Designing a nanobody against methylated-DNA--protein-cysteine methyltransferase

The target is methylated-DNA--protein-cysteine methyltransferase: MVDKLFTAYDVFVSPLGPLYLIFSGKFLSGVSFTKPSQLSFKKNTAPDSLIKELDSYFRGQSDSFSQKIKFLIGTDFENKVWAALKEIPYGETRTYKWVAEKIGKPAAVRAVGQALSKNPVPVIIPCHRVIESDGSIGGYSSGVNVKKRLLEMEYYAKMNKMLKR

The starting nanobody, numbered sequentially rather than by an antibody scheme: QVQLQESGGGLVQPGGSLRLSCAASGSIRVIDGMGWYRQDPGKGRELVALILHKEIEMYAGSVKGRFTISRDNAKNTVYLEMSSLKPEDTAVYYCNALIRGRDDSSRNFWGQGTQVTVSS

Predicted structure:
């Protein structure tokens, strides 16, 4: 059922490896650093605006994404978690506890972690910006090293912008 | 108000070692990251090393393998252990921190700098 809703994919070459962009019509519905096991839908060129925004993001120049996103899966809880992630500023982090409090469910820290692991659109929905309360970075679906690289890149870019002002 | 105070700079011979310290004090809720930058006369500040949280360290290529950054979270203090110092390491070294206050907004803070001189 969900696979029938995907209409196209493209691949963005990032400094961290190929990034698979998966679409349902004009909506971005998936992002993965790992090639999906089934790519039965057509390879097609992603919108120029998304490609330019991804290029700008990985160059440390912008974190603004105008691409419309459609979550084809996810509970109401999961959608609230993913929406809250968009409020975490570029180059900053928040804790799993902060996310739970942000969505009005402060006791649900473990469930927040599970929802983060199911984020269908990582990078653009910044689950990599969520860390443990003790300062350890926690897990990441594409591997802890990818998460570290994203955090490092964002912090460095943010500090360089502040230096040039 | 937040303040950063560096210490540990000085004059050293090539091949020598120094340890820089930077203590953050004042109204601090969260430190998102701390680091060291340096400035040659007539140039902008350039990154030397950053430490984010417990696990992420970043170094400029010119100092990798010779410098080590570390952080004592209980003291809100960052350290730079510098070894195998070269004349080109001569600069003013500035501590930097990205710190969030009660309003959850991040602000960038700089120390006053400490001179490191490596005489050949």
């Amino acid at each position: 059922m969900v696979d029938k809703l995907f209409t196209a994919y493209d691949v963005f070459v990032s400094p961290l490896g190929p990034l698979y962009l998966i679409f349902s019509g004009k909506f971005l519905s998936g992002v993965s650093f790992t090639k999906p096991s089934q790519l039965s839908f057509k390879k097609n060129t992603a919108p120029d605006s998304l490609i330019k925004e991804l290029d700008s993001y990985f160059r440390g120049q912008s974190d603004s994404f105008s691409q419309k996103i459609k979550f084809l899966i996810g509970t109401d809880f999961e959608n609230k978690v993913w929406a809250a992630l968009k409020e975490i500023p570029y180059g900053e982090t928040r804790t799993y506890k902060w996310v739970a409090e942000k969505i009005g469910k402060p006791a649900a820290v473990r469930a927040v972690g599970q929802a983060l692991s199911k984020n269908p659109v990582p990078v653009i929905i910044p689950c990599h910006r969520v860390i443990e309360s003790d300062g350890s970075i926690g897990g990441y679906s594409s591997g802890v090293n990818v998460k570290k690289r994203l955090l490092e890149m964002e912090y460095y870019a943010k500090m360089n912008k502040m230096l040039k002002r | 108000q937040v303040q950063l105070q560096e210490s540990g700079g000085g004059l050293v011979q090539p091949g020598g070692s120094l340890r820089l310290s930077c203590a953050a004090s004042g109204s601090i809720r969260v430190i998102d990251g701390m680091g060291w930058y340096r400035q040659d006369p007539g140039k902008g500040r350039e990154l030397v090393a950053l430490i984010l949280h417990k696990e992420i360290e970043m170094y400029a290529g010119s100092v990798k393998g010779r410098f080590t950054i570390s952080r004592d979270n209980a003291k809100n203090t960052v350290y730079l252990e510098m070894s195998s110092l070269k004349p080109e390491d001569t600069a003013v070294y500035y501590c930097n921190a990205l710190i969030r206050g009660r309003d959850d907004s991040s602000r960038n803070f700089w120390g006053q700098g400490t001179q490191v001189t490596v005489s050949s």

Nothing here comes from an assay: the structures and all effects on binding are a model's predictions.

1. What does Glu55Tyr do in the binder's CDR2? It brings a large predicted loss against the starting design. Glu55 forms a salt bridge with target Lys148, hydrogen-bonds to the backbone of target Ile137 and rests against Ser136 and Ile137. With tyrosine, the binder cannot be placed reliably. Lost charge and added bulk are both plausible causes.

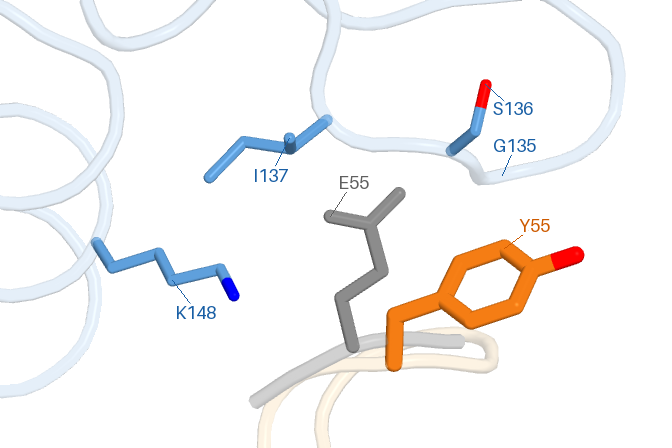
Glu55Tyr, with the old side chain in gray, the new one in orange, and target Gly135, Ser136, Ile137 and Lys148 in blue. In every panel, a dashed line is a polar contact in that particular model; only those that persist from model to model count as bonds in the text.

2. How does Leu52Asp/Asp104Ser, spanning CDR2 and CDR3, fare? It is computed to be strongly unfavorable. Binder Leu52 lies against target Tyr155, while binder Asp104 makes a salt bridge with target Arg94. The candidate has no dependable bound structure. Burying a carboxylate beside an aromatic ring could be costly, but the two replacements cannot be judged separately.

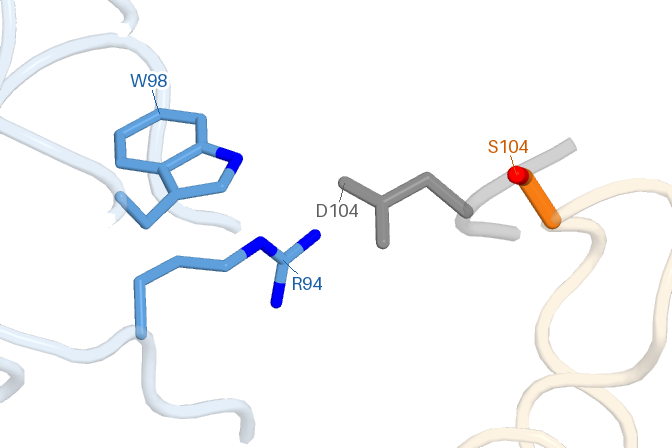
Asp104Ser near target Arg94 and Trp98, with the candidate laid onto the earlier design's pose.

3. What about Leu52Phe/Arg100Gln in the same two loops? Predicted affinity is essentially unchanged, and the starting design remains the current lead. Phe52 keeps target Tyr155 and also reaches Thr93 and Leu151. Binder Arg100 hydrogen-bonds to the target's Thr93 backbone but sits near its like-charged Arg94; glutamine removes both bond and repulsion, only grazing these residues. The gains and losses may cancel.

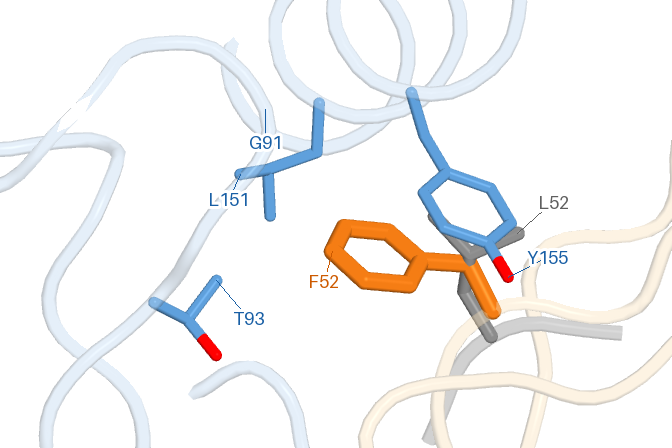
Leu52Phe with target Gly91, Thr93, Leu151 and Tyr155.

4. Does Met34Asn/Arg100Trp, in CDR1 and CDR3, help or hurt? Predicted affinity decreases sharply. Binder Met34 hardly meets target Tyr155, but this position usually faces a nanobody's core, where asparagine could unsettle the fold. Tryptophan may also fit poorly where Arg100 meets target Thr93 and Arg94. With no trustworthy complex for the candidate, both ideas remain conjecture.

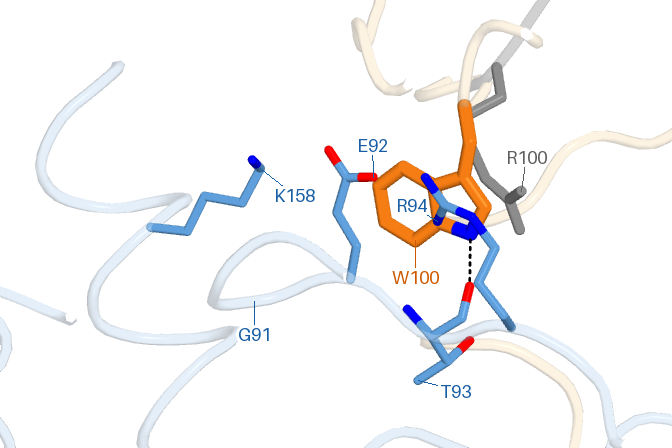
Arg100Trp with target Glu92, Thr93, Arg94 and Lys158.

5. Suppose CDR1 and CDR2 each take a serine, as Gly33Ser/Leu52Ser? The pair is predicted to be severely damaging. Both original residues engage target Tyr155, Gly33 through a backbone hydrogen bond and Leu52 through nonpolar contact. The candidate's placement is uncertain, but serine might crowd the first site and leave the ring poorly covered at the second.

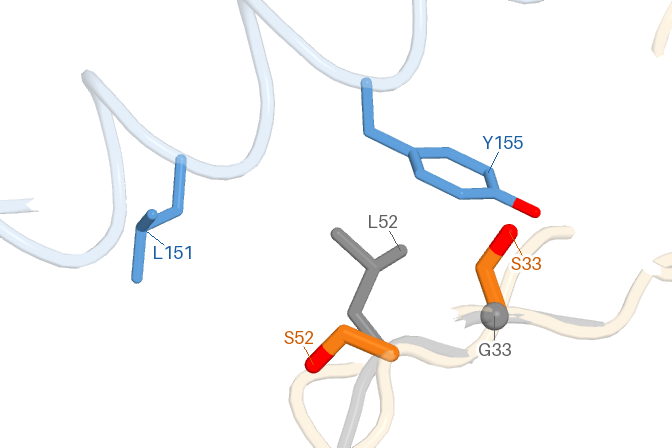
Gly33Ser/Leu52Ser overlaid on the earlier design's pose, beside target Leu151 and Tyr155.

6. What does Leu52Phe do alone? It is predicted to be tolerated, with no real change, and is not kept. The ring touches target Thr93 as well as Tyr155. Elsewhere, binder Leu50 picks up target Met159 as binder Leu98 releases it, and binder Gly33 loses its bond to Tyr155. Phenylalanine seems to redistribute contacts without improving the fit.

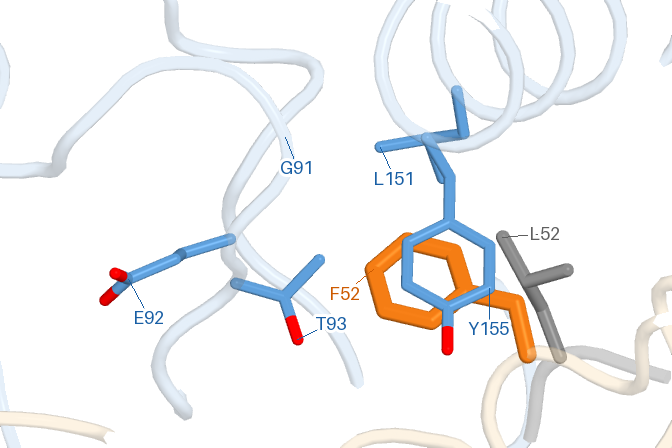
Leu52Phe among target Gly91, Glu92, Thr93, Leu151 and Tyr155.

7. What follows from Val30Thr in CDR1? There is a predicted gain, and this candidate becomes the current lead. Neither side chain holds a steady contact with the target. Elsewhere, binder Asp32 gains a hydrogen bond to target Thr93, and binder Lys54 and Trp110 settle against target Asp134 and Met162, respectively. Binder Arg100 loses its bond to the Thr93 backbone, and binder Asp104 its salt bridge. The effect appears indirect, and these exchanges do not clearly explain it.

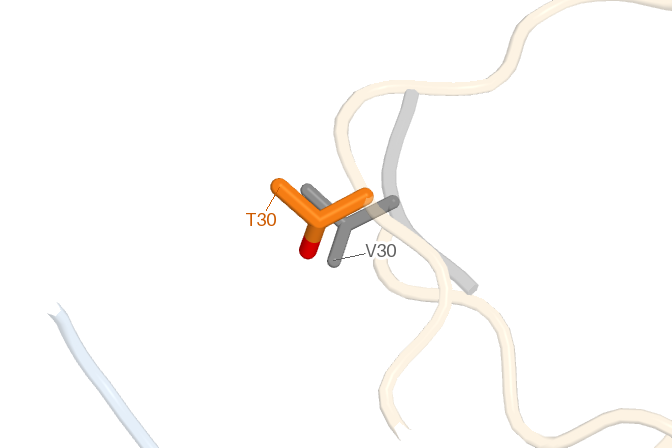
Val30Thr, with no target residue near enough to be drawn.

8. How does CDR2 respond to Leu52Trp/Ile56Trp? Predicted affinity falls far below that of the current lead. Binder Ile56 nestles among target Ile137, Lys148, Leu151 and Glu152, while binder Leu52 meets target Tyr155. No convincing bound arrangement emerges, perhaps because two indole rings need more room than this surface offers.

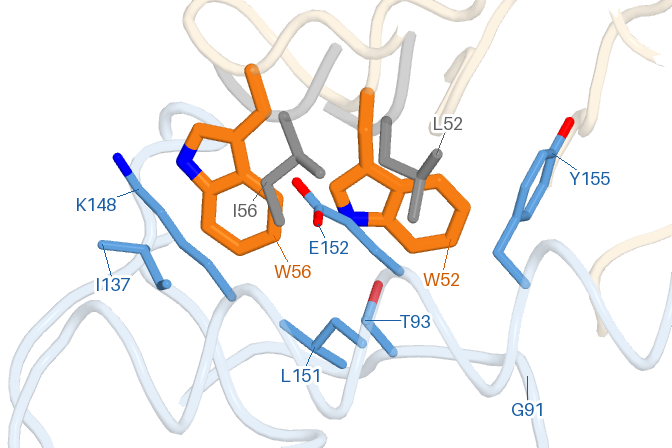
Leu52Trp/Ile56Trp with target Thr93, Ile137, Lys148, Leu151, Glu152 and Tyr155.

9. And Glu55Val, in the same loop? This replacement is computed to be highly unfavorable. Valine still touches target Ile137, but cannot reproduce glutamate's hydrogen bond to that backbone or its salt bridge with target Lys148. Binder Lys54 also loses contact with target Gly135. In this setting, nonpolar contact apparently fails to repay the lost polar interactions.

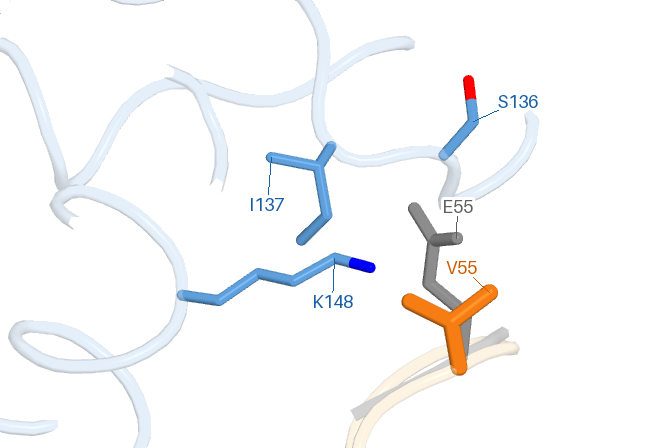
Glu55Val beside target Ser136, Ile137 and Lys148.

10. What happens with Lys54Tyr/Asp104Val, in CDR2 and CDR3? The result is a large predicted loss. In the current lead, Lys54 forms a salt bridge with target Asp134, whereas binder Asp104 only brushes target Arg94 and Trp98. That makes the lysine the likelier cause, though the paired change and the candidate's unresolved placement leave this open.

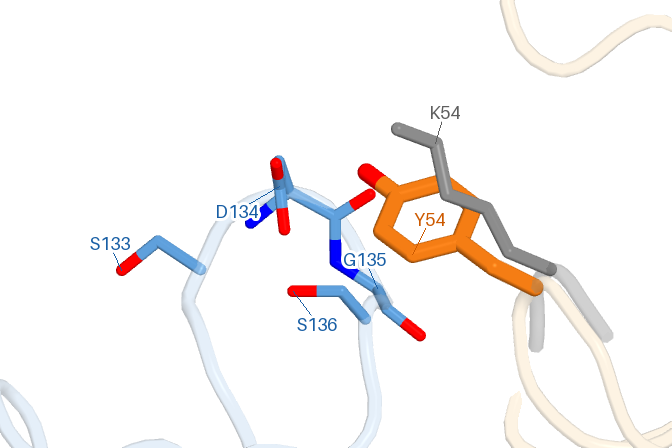
Lys54Tyr superimposed on the earlier design's pose, with target Ser133, Asp134, Gly135 and Ser136.

11. Where does Asn96Gly, at the base of CDR3, take the design? Predicted affinity decreases steeply. Asn96 only skims target Tyr155, Met159 and Met162. Glycine makes a backbone hydrogen bond to Tyr155, but the binder shifts, its Gly33 losing the bond to that tyrosine and its His53 leaving target Gly135. Other contacts form, so the cause is unclear; asparagine may help support the loop.

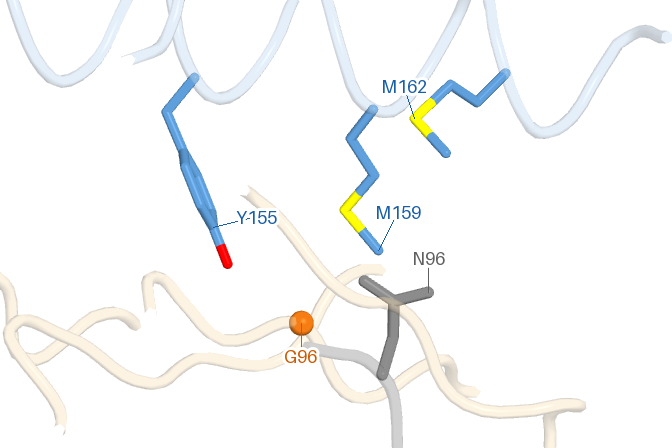
Asn96Gly near target Tyr155, Met159 and Met162.

12. How about Leu52Thr/Asn96Ser, in CDR2 and CDR3? This candidate is predicted to be very damaging, and its position on the target is unresolved. Threonine offers target Tyr155 less nonpolar surface than leucine does, and serine may not fill a structural role of binder Asn96. Either replacement could be responsible.

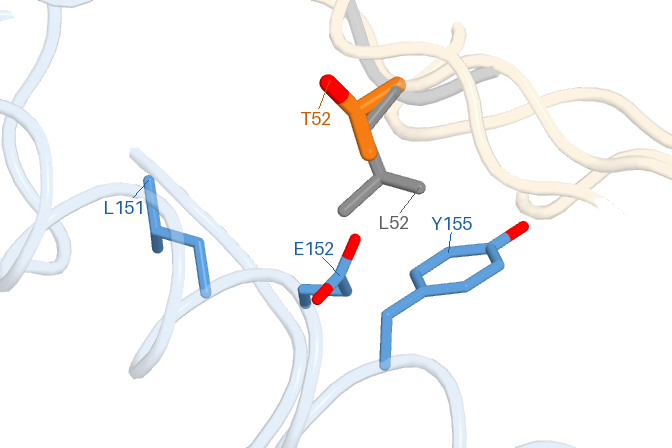
Leu52Thr laid onto the earlier design's pose, with target Leu151, Glu152 and Tyr155.

13. What comes of Glu55Val/Leu98Arg, again in CDR2 and CDR3? Predicted affinity increases greatly, and both replacements join Thr30 in the current lead. Val55 lies against target Ile137 and Lys148 without glutamate's polar bonds, while Arg98 keeps leucine's contact with target Tyr155 but leaves Lys158. The binder shifts: its Thr30 reaches target Asp134, its framework Tyr37 hydrogen-bonds to target Tyr155, and its His53 bonds to the target's Gly135 backbone. Binder Asp32 leaves the like-charged target Glu92, though Asp32 and binder Gly33 lose their hydrogen bonds. Since Glu55Val alone is unfavorable, Arg98 makes the difference here, possibly by favoring the new orientation. Whether it would help without Val55 is untested.

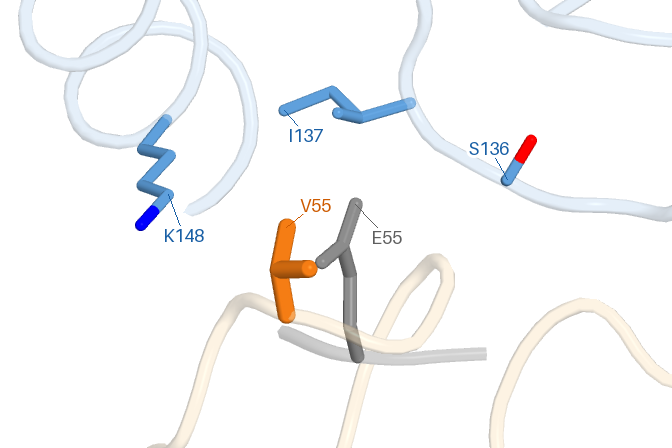
Glu55Val with target Ser136, Ile137 and Lys148.

14. What is the effect of Lys54Ala in CDR2? It gives a predicted loss against the current lead. Lys54 forms a salt bridge with target Asp134, hydrogen-bonds to its backbone and leans on target Ser136. Alanine keeps no lasting contact, suggesting that this acidic loop rewards a long, positively charged side chain.

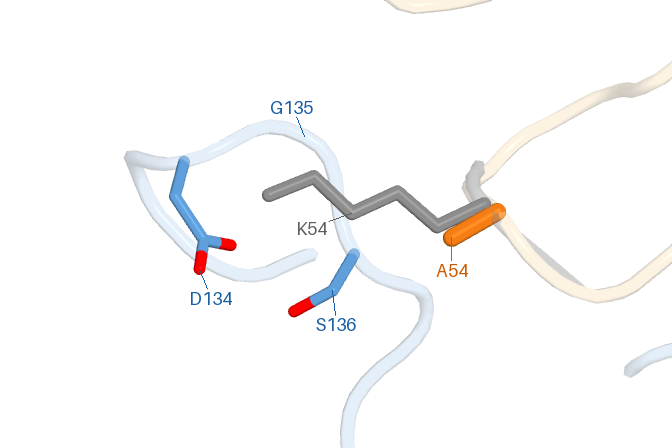
Lys54Ala beside target Asp134, Gly135 and Ser136.

15. How does Thr30Tyr/Leu52Ile, in CDR1 and CDR2, compare? It is computed to be strongly unfavorable. Thr30 now hydrogen-bonds to the backbone of target Ser133 and touches Asp134, whereas tyrosine merely grazes target Gly135. Ile52 retains target Tyr155, but the hydrogen bonds from binder Tyr37 and His53 disappear, as does the salt bridge from binder Lys54. The larger ring may displace the binder, although isoleucine's branching could also contribute.

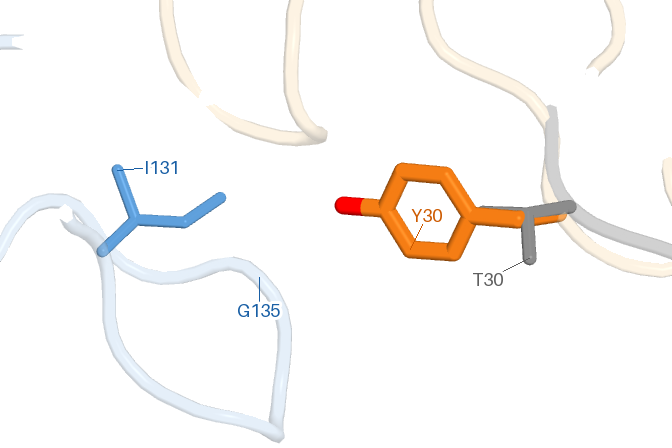
Thr30Tyr near target Ile131 and Gly135, with the old binder laid onto the new pose.

16. What does Val55Leu/Asn108Phe bring to CDR2 and CDR3? Predicted affinity decreases greatly. Leu55 meets target Ile137 and Lys148 just as valine does, and Phe108 extends asparagine's contact with target Met159 to Tyr155 and Met162. However, binder Tyr37 loses its hydrogen bond to Tyr155. The new ring may disturb that bond, but neither replacement is tested alone.

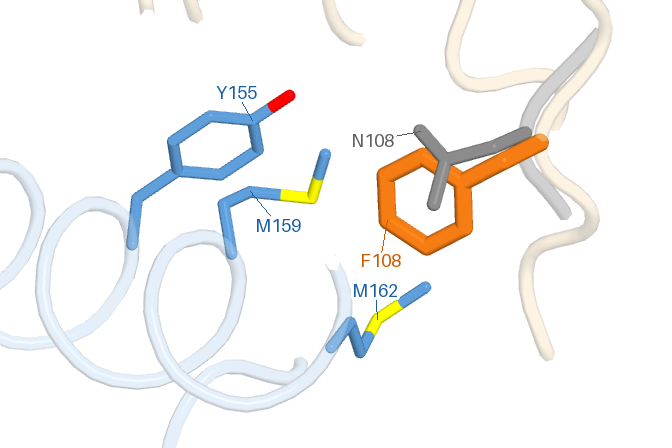
Asn108Phe with target Tyr155, Met159 and Met162.

The best design overall carries Val30Thr/Glu55Val/Leu98Arg, with a confidently modelled interface and a large predicted gain over the start: QVQLQESGGGLVQPGGSLRLSCAASGSIRTIDGMGWYRQDPGKGRELVALILHKVIEMYAGSVKGRFTISRDNAKNTVYLEMSSLKPEDTAVYYCNARIRGRDDSSRNFWGQGTQVTVSS

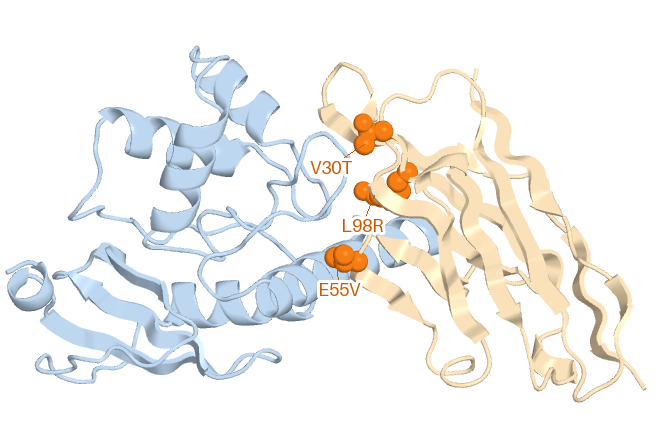
The whole final complex, with the target pale blue, the binder pale orange and the side chains that differ from the start as orange spheres.

What, then, does this target want? The predictions favor a binder that surrounds target Tyr155 with Leu50, Leu52, Met58 and Arg98, and hydrogen-bonds to it through Tyr37. Binder position 52 suits leucine or phenylalanine. Binder Ile56 supplies a compact nonpolar group between target Ile137 and the helix bearing Leu151, while framework Leu47 and Trp110 cover target Tyr156, Met159 and Leu163. At binder position 55, valine is favored alongside Arg98, but glutamate is preferred while Leu98 remains.

Along the target's loops, the predictions favor polar partners: binder Thr30 for the target's Ser133 backbone, His53 for its Gly135 backbone, a positive Lys54 for its Asp134, and Arg100 and Asp104 for its stretch from Thr93 to Thr95. They argue against trimming binder Lys54, or placing tyrosine at 55 or glycine at 96. Small polar residues at binder position 52 and large rings at 30, 56, 100 or 108 also look risky, though that evidence comes only from paired replacements.